Mutating a nanobody against a Clostridiaceae DUF2007 domain-containing protein

The target, a DUF2007 domain-containing protein from Clostridiaceae: MWTVIYVAQSRDGATKLQGMLSEQGVLVKTRQIGKNKNADGLFEVLVPETEVEDACVILEQLGTDF

The starting nanobody (VHH): DVQLVESGGGLVQAGGSLRVSCAASGRTSRIDAMGWFRQAPGKEREFVAAIDFILGDTYYADSVKGRFTISRDSAKNTVYLQMNSLKPEDTAVYYCAAAEGSGGLGVRPREFYDYWGQGTQVTVSS

Predicted complex (target, then binder):
């Protein structure tokens, strides 16, 4: 089961966070809210339920805009 | 829901080529990545190749780089795996997989994928 841990303001922000989490060994996917794949919008960053706690610790340590 | 149907498997001599196809149907608008895995008898299912539709990147297992090419029909939710210079070690059931979401480098683990096909047998004779 995939859990949303962050909602990014742009595709670039979601991709950046995804890369940072992946570097730490966290399985990550991103997906756009609202199905408009051609527009900048909100992007969910998701991890498996079993990785939520680890991912949230990393996210807190990063403390940055995405 | 999403259904994945593989086709194009078969028997081929070592050194030969084969192309397998995977067609996705159903609620495919959320599919952002598709890939191929394979499983030989007595072994675990292993990553072969993937294409991330959002990032536009392709990913390959080291064992198939330079020999296999994954591609997508841009008009359809269909992906292909062109397998050249086939070796007996490539003998396996090849499974198509699809995911709701973009994974980047994270497309390699099986756990990334939400939907799986039933597989198509590829047998490479020596």
């Amino acid at each position: 089961m995939w859990t949303v841990i962050y909602v990014a303001q742009s595709r670039d922000g979601a991709t950046k966070l995804q890369g940072m989490l992946s570097e730490q060994g966290v399985l990550v996917k991103t997906r756009q809210i609202g199905k408009n794949k051609n527009a900048d919008g909100l992007f969910e960053v998701l991890v498996p339920e079993t990785e939520v706690e680890d991912a949230c610790v990393i996210l807190e340590q990063l403390g940055t805009d995405f | 829901d999403v259904q994945l149907v593989e086709s194009g498997g078969g028997l081929v001599q070592a050194g030969g080529s084969l192309r397998v196809s995977c067609a996705a149907s159903g609620r495919t608008s959320r599919i952002d990545a598709m890939g191929w895995f394979r499983q030989a008898p007595g072994k675990e299912r292993e990553f072969v190749a993937a294409i991330d539709f959002i990032l536009g990147d392709t990913y390959y297992a080291d064992s198939v780089k330079g020999r296999f090419t994954i591609s997508r029909d841009s008009a359809k939710n269909t992906v292909y795996l062109q397998m050249n210079s086939l070796k007996p070690e490539d003998t396996a059931v090849y499974y198509c997989a699809a995911a709701e979401g973009s994974g980047g480098l994270g497309v390699r683990p099986r756990e990334f994928y939400d939907y799986w096909g039933q597989g198509t047998q590829v047998t490479v004779s020596s």

In the starting complex, the binder's CDR3 lies along the target's strand at Lys29 and Thr30, also reaching Trp2, Gln18 and Leu27. CDR1 meets the target's loop residue Lys37, and Ile54 in CDR2 rests against Arg11 on a target helix. Numbering runs sequentially along each chain rather than by an antibody scheme. Nothing here is measured: structures and binding effects alike are computed predictions. Each round mutates the parent sequence, meaning the best design so far, and is compared with it.

Round 1 is p.Pro109Glu in CDR3, where the proline packs against the target's Leu27. The variant is predicted to bind better and becomes the parent sequence. Glutamate still leans on Leu27, while backbone hydrogen bonds from binder Glu100 to target Lys29 and from binder Ser102 to target Gln18 disappear. These contacts don't explain the gain, though an acidic residue may suit a site rich in lysine and arginine.

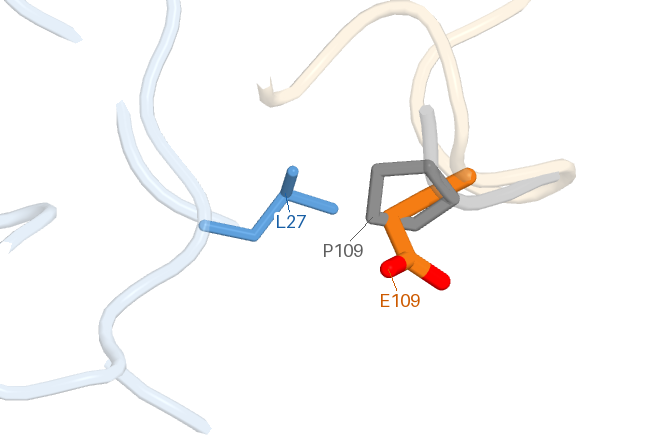
The p.Pro109Glu mutation beside target Leu27, with the old side chain in gray, the new one in orange and target residues in blue. Here and below, any dashes link polar atoms that lie close in one sampled model; the text follows the consensus of the predictions, so the two can differ.

Round 2 makes p.Ser102Pro, at a CDR3 residue whose backbone hydrogen bonds to the backbone of target Thr30. By the model, this design is far less likely to bind. No reliable pose emerges. Proline has no amide hydrogen to donate and restricts the backbone, either of which could spoil the pairing with the target's strand.

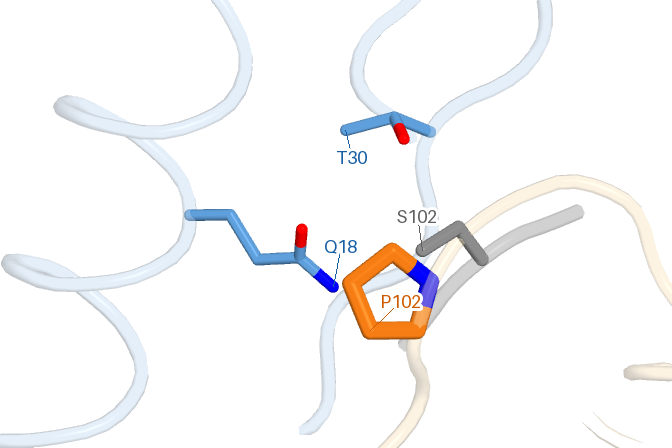
The p.Ser102Pro mutation with target Gln18 and Thr30.

In round 3, p.Gly106Trp replaces a CDR3 glycine that only grazes target Leu27. This is predicted to boost binding, and it is carried forward. The tryptophan lies across the target's Ser22, Gly25, Val26, Leu27 and Val28, hydrogen bonding to Ser22 and the Val26 backbone. Binder Glu100 regains its bond to Lys29, although Glu109 leaves Leu27 and Phe112 loses its backbone bond to Lys29. The broad ring probably pays off by covering a largely nonpolar patch that glycine leaves bare.

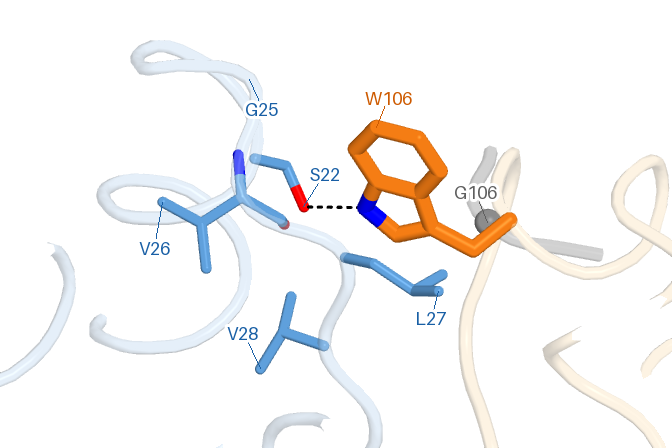
The p.Gly106Trp mutation with target Ser22, Gly25, Val26, Leu27 and Val28.

Round 4 tries p.Gly101Trp, at another CDR3 glycine, this one in faint contact with target Lys29, Thr30 and Arg31. Predicted binding is much worse. The model cannot place the binder with confidence, perhaps because the loop runs too close to the strand here to admit a ring.

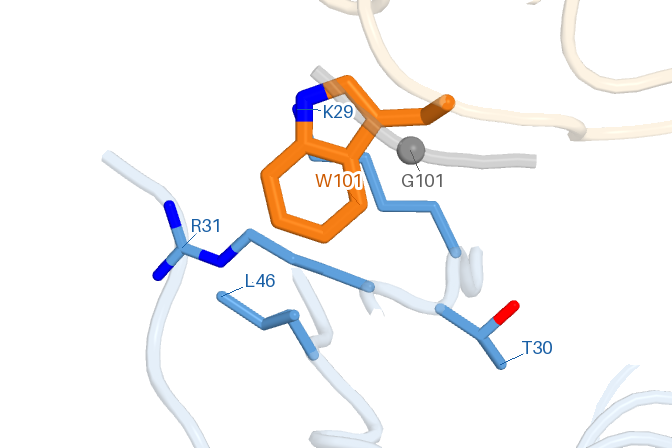
The p.Gly101Trp mutation with target Lys29, Thr30, Arg31 and Leu46.

Next comes p.Gly103Ser in round 5. In the parent sequence, this CDR3 glycine sits lightly against target Gln18, Val28 and Lys29. The mutation is predicted to diminish binding sharply. Yet serine hydrogen bonds to the Val28 backbone and packs against Lys29, so the contacts alone give no reason for the drop. The loop may need a backbone shape that comes easily only to glycine.

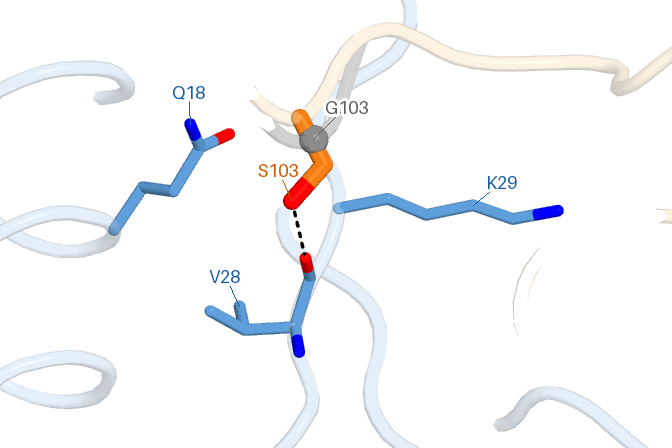
The p.Gly103Ser mutation with target Gln18, Val28 and Lys29.

Round 6 moves to CDR2 with p.Leu55Lys, where the leucine just brushes target Gln18. Predicted binding is essentially unchanged, and the parent sequence stays. Lysine finds no lasting partner, while binder Asp114 picks up a hydrogen bond to target Trp2. Position 55 seems peripheral enough to absorb the change.

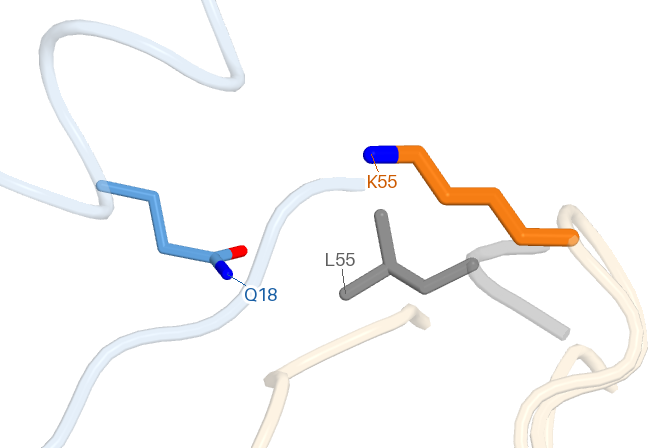
The p.Leu55Lys mutation with target Gln18.

Round 7 is p.Gly103Thr, back at the glycine that skims target Gln18, Val28 and Lys29. The variant is predicted to bind worse. Like serine, threonine bonds to the Val28 backbone and rests on Lys29, but binder Trp106 loses its packing with Ser22 and Val28, and Phe112 with Trp2. The larger threonine costs less than serine, so a need for glycine's flexibility fits better than simple crowding.

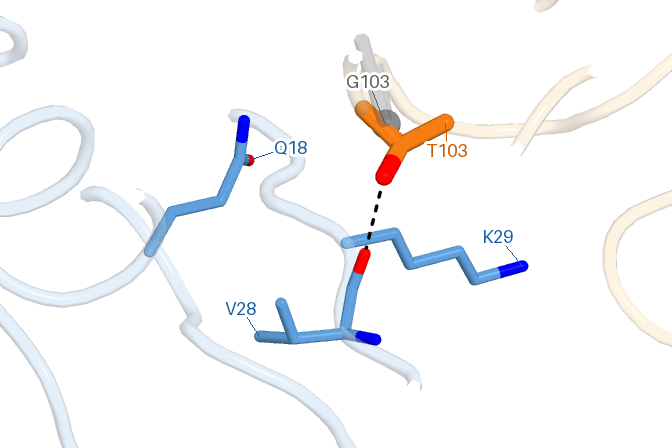
The p.Gly103Thr mutation with target Gln18, Val28 and Lys29.

In round 8, p.Asp114Tyr replaces the CDR3 aspartate that forms a salt bridge with target Lys29. The model makes this design much less likely to bind and offers no trustworthy pose. A neutral tyrosine cannot balance the lysine's charge, and its bulk may add to the trouble.

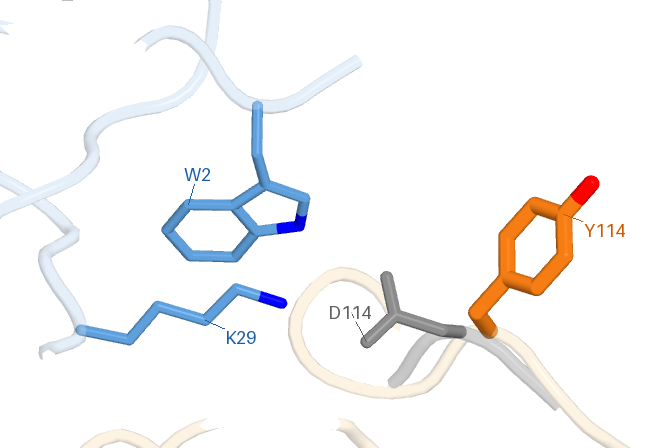
The p.Asp114Tyr mutation with target Trp2 and Lys29.

Round 9 tests p.Trp106His, at the tryptophan that covers target Ser22 and Gly25 through Val28. A large loss of binding is predicted. Histidine keeps the Ser22 hydrogen bond and packs on Leu27 and Val28, but no longer lies on Ser22, Gly25 or Val26 or bonds to the Val26 backbone. Its smaller, more polar ring apparently covers too little of the patch.

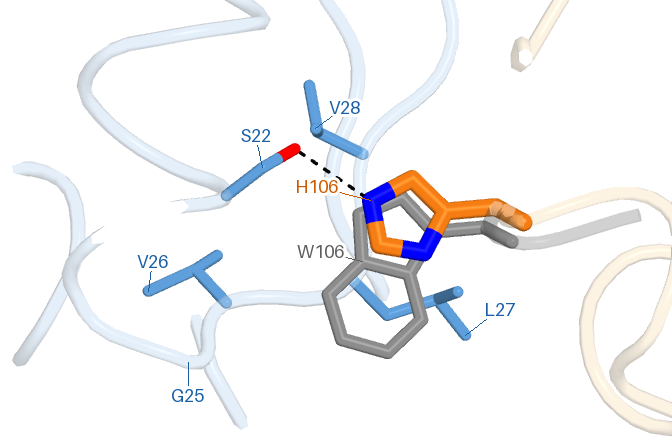
The p.Trp106His mutation with target Ser22 and Gly25 through Val28.

Round 10 changes the same tryptophan, with its packing and its bonds to target Ser22 and Val26, through p.Trp106Leu. This variant is predicted to bind far worse, and its placement is too uncertain to read contacts from. Leucine is nonpolar but has neither a flat face nor a side-chain hydrogen bond donor. Taken with histidine, it suggests that the patch rewards tryptophan's combination of breadth and polarity.

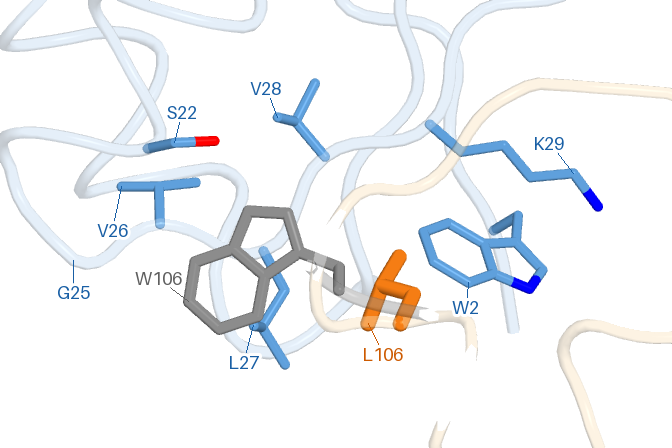
The p.Trp106Leu mutation with target Trp2, Ser22 and Gly25 through Lys29.

Round 11 turns to CDR1 with p.Arg30Ser. The binder's arginine sits near the like charge of target Arg31. By the model, the variant is about as likely to bind as before, so it is not adopted. Serine removes the charge and makes only glancing contact with target Lys37. Any repulsion was probably mild, as it can be between flexible side chains.

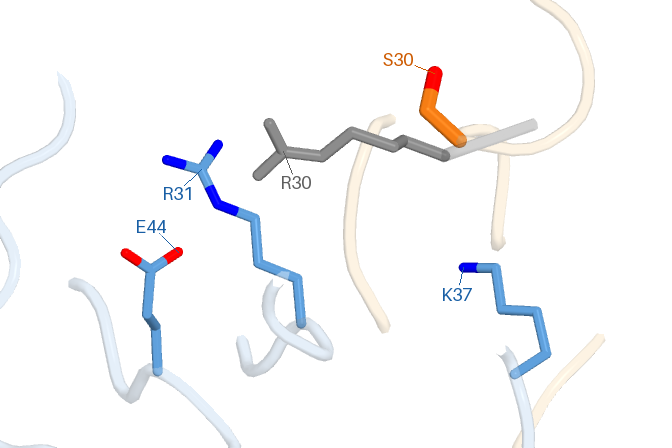
The p.Arg30Ser mutation with target Arg31, Lys37 and Glu44.

Round 12 brings p.Gly101Phe, at the glycine lying lightly along target Lys29, Thr30 and Arg31. It is predicted to diminish binding greatly. No dependable pose results, which suggests that a ring smaller than tryptophan's is no easier to accommodate.

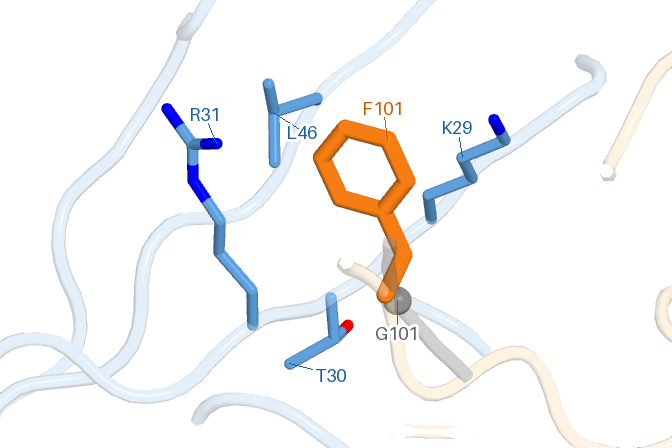
The p.Gly101Phe mutation with target Lys29, Thr30, Arg31 and Leu46.

In round 13 the mutation is p.Ser29Trp, at a CDR1 serine whose backbone hydrogen bonds to target Lys37. The design is more likely to bind, by the model, and takes over as the parent sequence. Tryptophan keeps that bond and adds packing against target Lys35, whose long hydrocarbon stem suits an aromatic face. Binder Arg30 is also no longer close to target Arg31, but given round 11, the new packing is the likelier source of the gain.

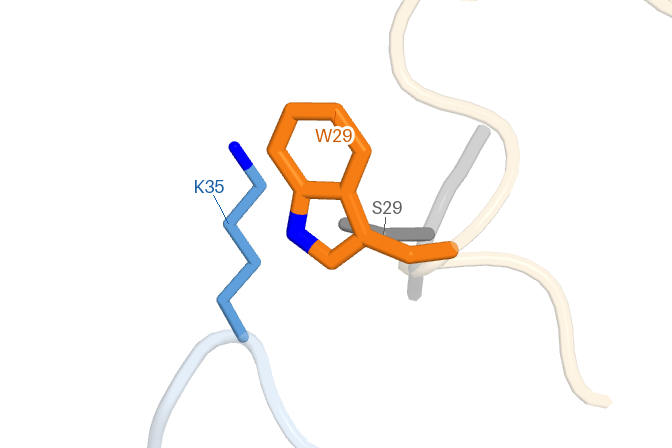
The p.Ser29Trp mutation with target Lys35.

Round 14 is p.Arg108Pro, at a CDR3 arginine with no persistent target contact. The variant is predicted to bind worse. Proline doesn't engage the target either, but its neighbors shift: binder Ser102 regains its bond to Gln18, Glu111 packs against target Pro48, and Phe112 comes off Trp2. The cost is probably indirect, through a change in the loop's shape.

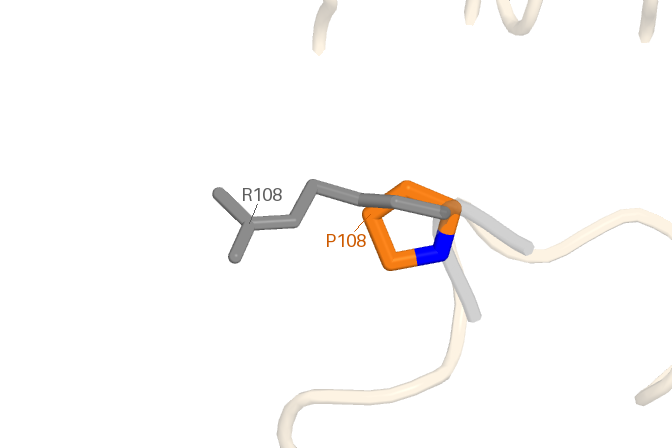
The p.Arg108Pro mutation, with no target residue near enough to be drawn.

Round 15 makes p.Phe112Tyr in CDR3, where the phenylalanine packs against target Trp2 and Lys29. Predicted binding falls steeply. Tyrosine retains that packing and adds a backbone hydrogen bond to Lys29, while binder Ile54 loses touch with target Arg11. The local contacts don't account for so large a drop, though the extra hydroxyl might nudge the whole binder out of position.

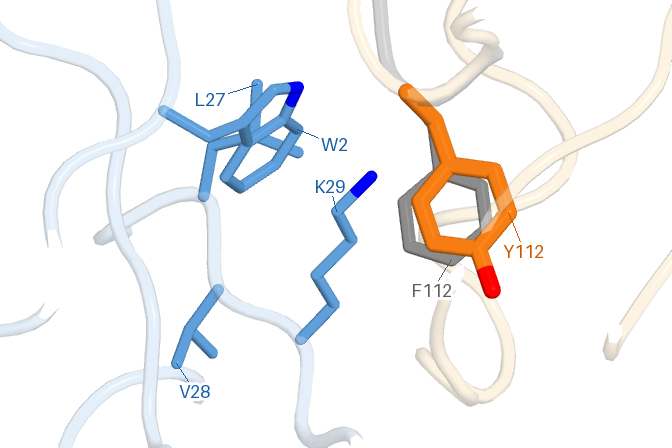
The p.Phe112Tyr mutation with target Trp2, Leu27, Val28 and Lys29.

Round 16 applies p.Gly101Asn to the glycine that skirts target Lys29 through Arg31. The model finds the variant far less likely to bind and settles on no convincing pose. Since a modest polar side chain fares like the aromatic ones, this position probably needs glycine's minimal size or its backbone freedom.

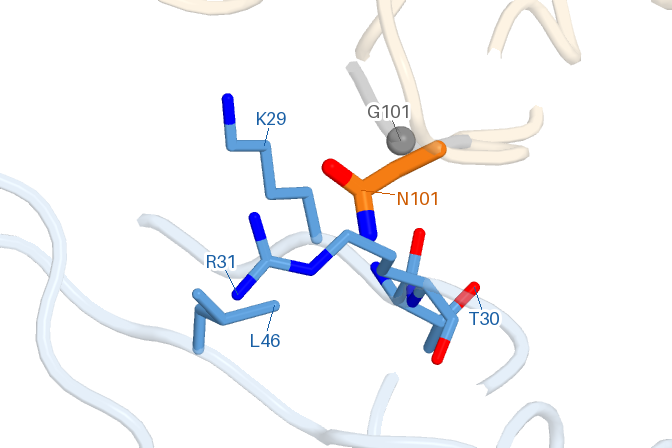
The p.Gly101Asn mutation with target Lys29, Thr30, Arg31 and Leu46.

In round 17, p.Ser102Tyr replaces the serine whose backbone pairs with target Thr30. This is predicted to diminish binding. The pairing survives, and tyrosine adds packing and a backbone hydrogen bond with target Gln18, but binder Ile54 separates from Arg11. The bulkier side chain may gain its local contacts at the expense of CDR2's fit.

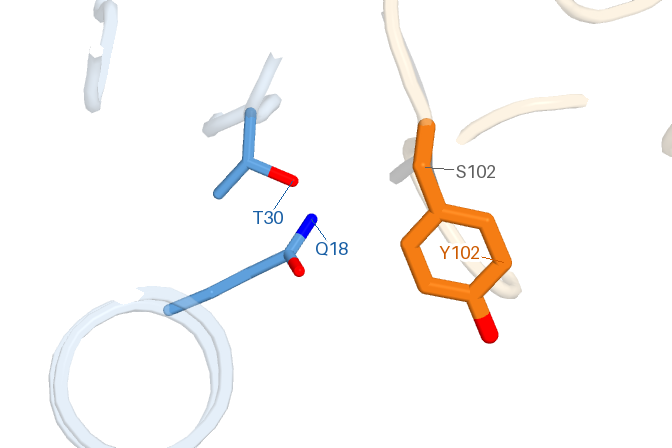
The p.Ser102Tyr mutation with target Gln18 and Thr30.

Round 18 tries p.Phe112Ser, at the ring resting on target Trp2 and Lys29. The design is predicted to bind much worse, and the model is unsure where it would sit. Serine is presumably too small and polar to replace the packing against the tryptophan and the lysine's stem.

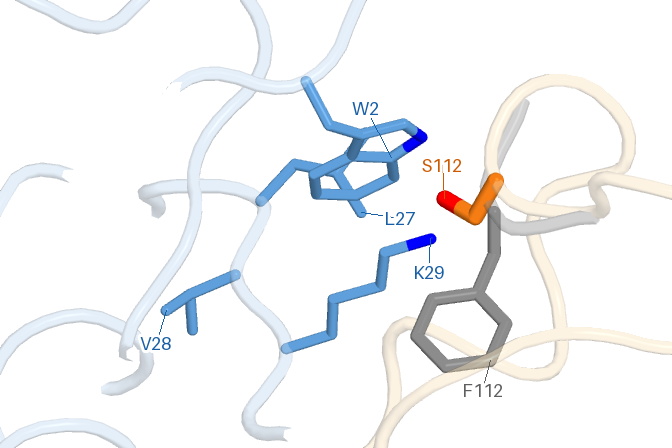
The p.Phe112Ser variant laid onto the earlier design's pose, with target Trp2, Leu27, Val28 and Lys29.

Round 19 is p.Ser102Arg, again at the serine paired with the target's Thr30 backbone. By the model, the variant is less likely to bind. The backbone bond holds, but arginine brings its positive charge close to target Arg11, and binder Ile54 loses its packing there. Repulsion may contribute, although neutral tyrosine displaces Ile54 too, making size the likelier shared cause.

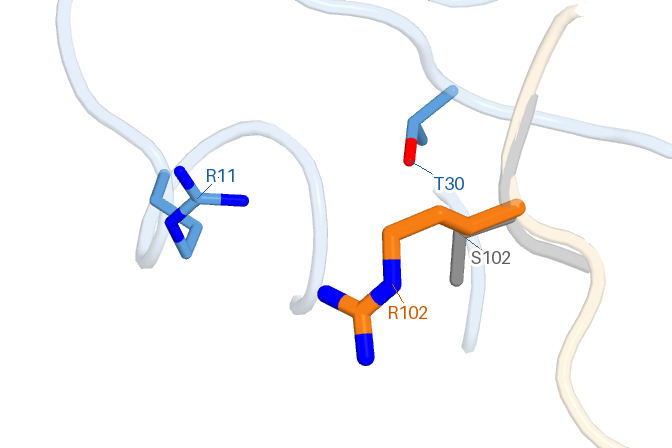
The p.Ser102Arg mutation with target Arg11 and Thr30.

The best design overall is p.Ser29Trp/p.Gly106Trp/p.Pro109Glu, which is predicted to bind far better than the start, with moderate confidence in its modelled interface.

Its sequence: DVQLVESGGGLVQAGGSLRVSCAASGRTWRIDAMGWFRQAPGKEREFVAAIDFILGDTYYADSVKGRFTISRDSAKNTVYLQMNSLKPEDTAVYYCAAAEGSGGLWVREREFYDYWGQGTQVTVSS

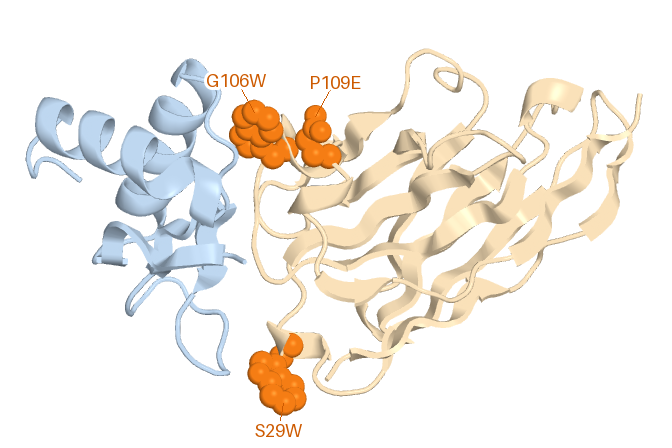
The whole final complex, with the target in pale blue, the binder in pale orange and the side chains that differ from the start as orange spheres.

For this target, the predictions favor a CDR3 that follows the Lys29 to Arg31 strand closely, with glycines at binder positions 101 and 103 and a small serine at 102 whose backbone pairs with Thr30. They favor aromatic side chains around that core: Trp106 over target Ser22 and Gly25 through Val28, Phe112 against Trp2 and Lys29, and Trp29 against Lys35. Acidic binder residues meet the target's positive charges, with Asp114 at Lys29, Glu100 at Arg31 and Asp32 at Lys37, while Ile54 packs on Arg11. Of those four, only Asp114 is tested by mutation. Glutamate is preferred to proline at 109 for unclear reasons, and binder positions 30 and 55 each tolerate the one change tried.

The predictions argue against adding side chains at 101 or 103, putting proline at 102 or 108, enlarging 102, shrinking 106, giving up the acid at 114, or replacing Phe112 with even its close relative tyrosine. A new hydrogen bond is not enough to recommend a mutation here, since several variants gain one and are still predicted to bind worse.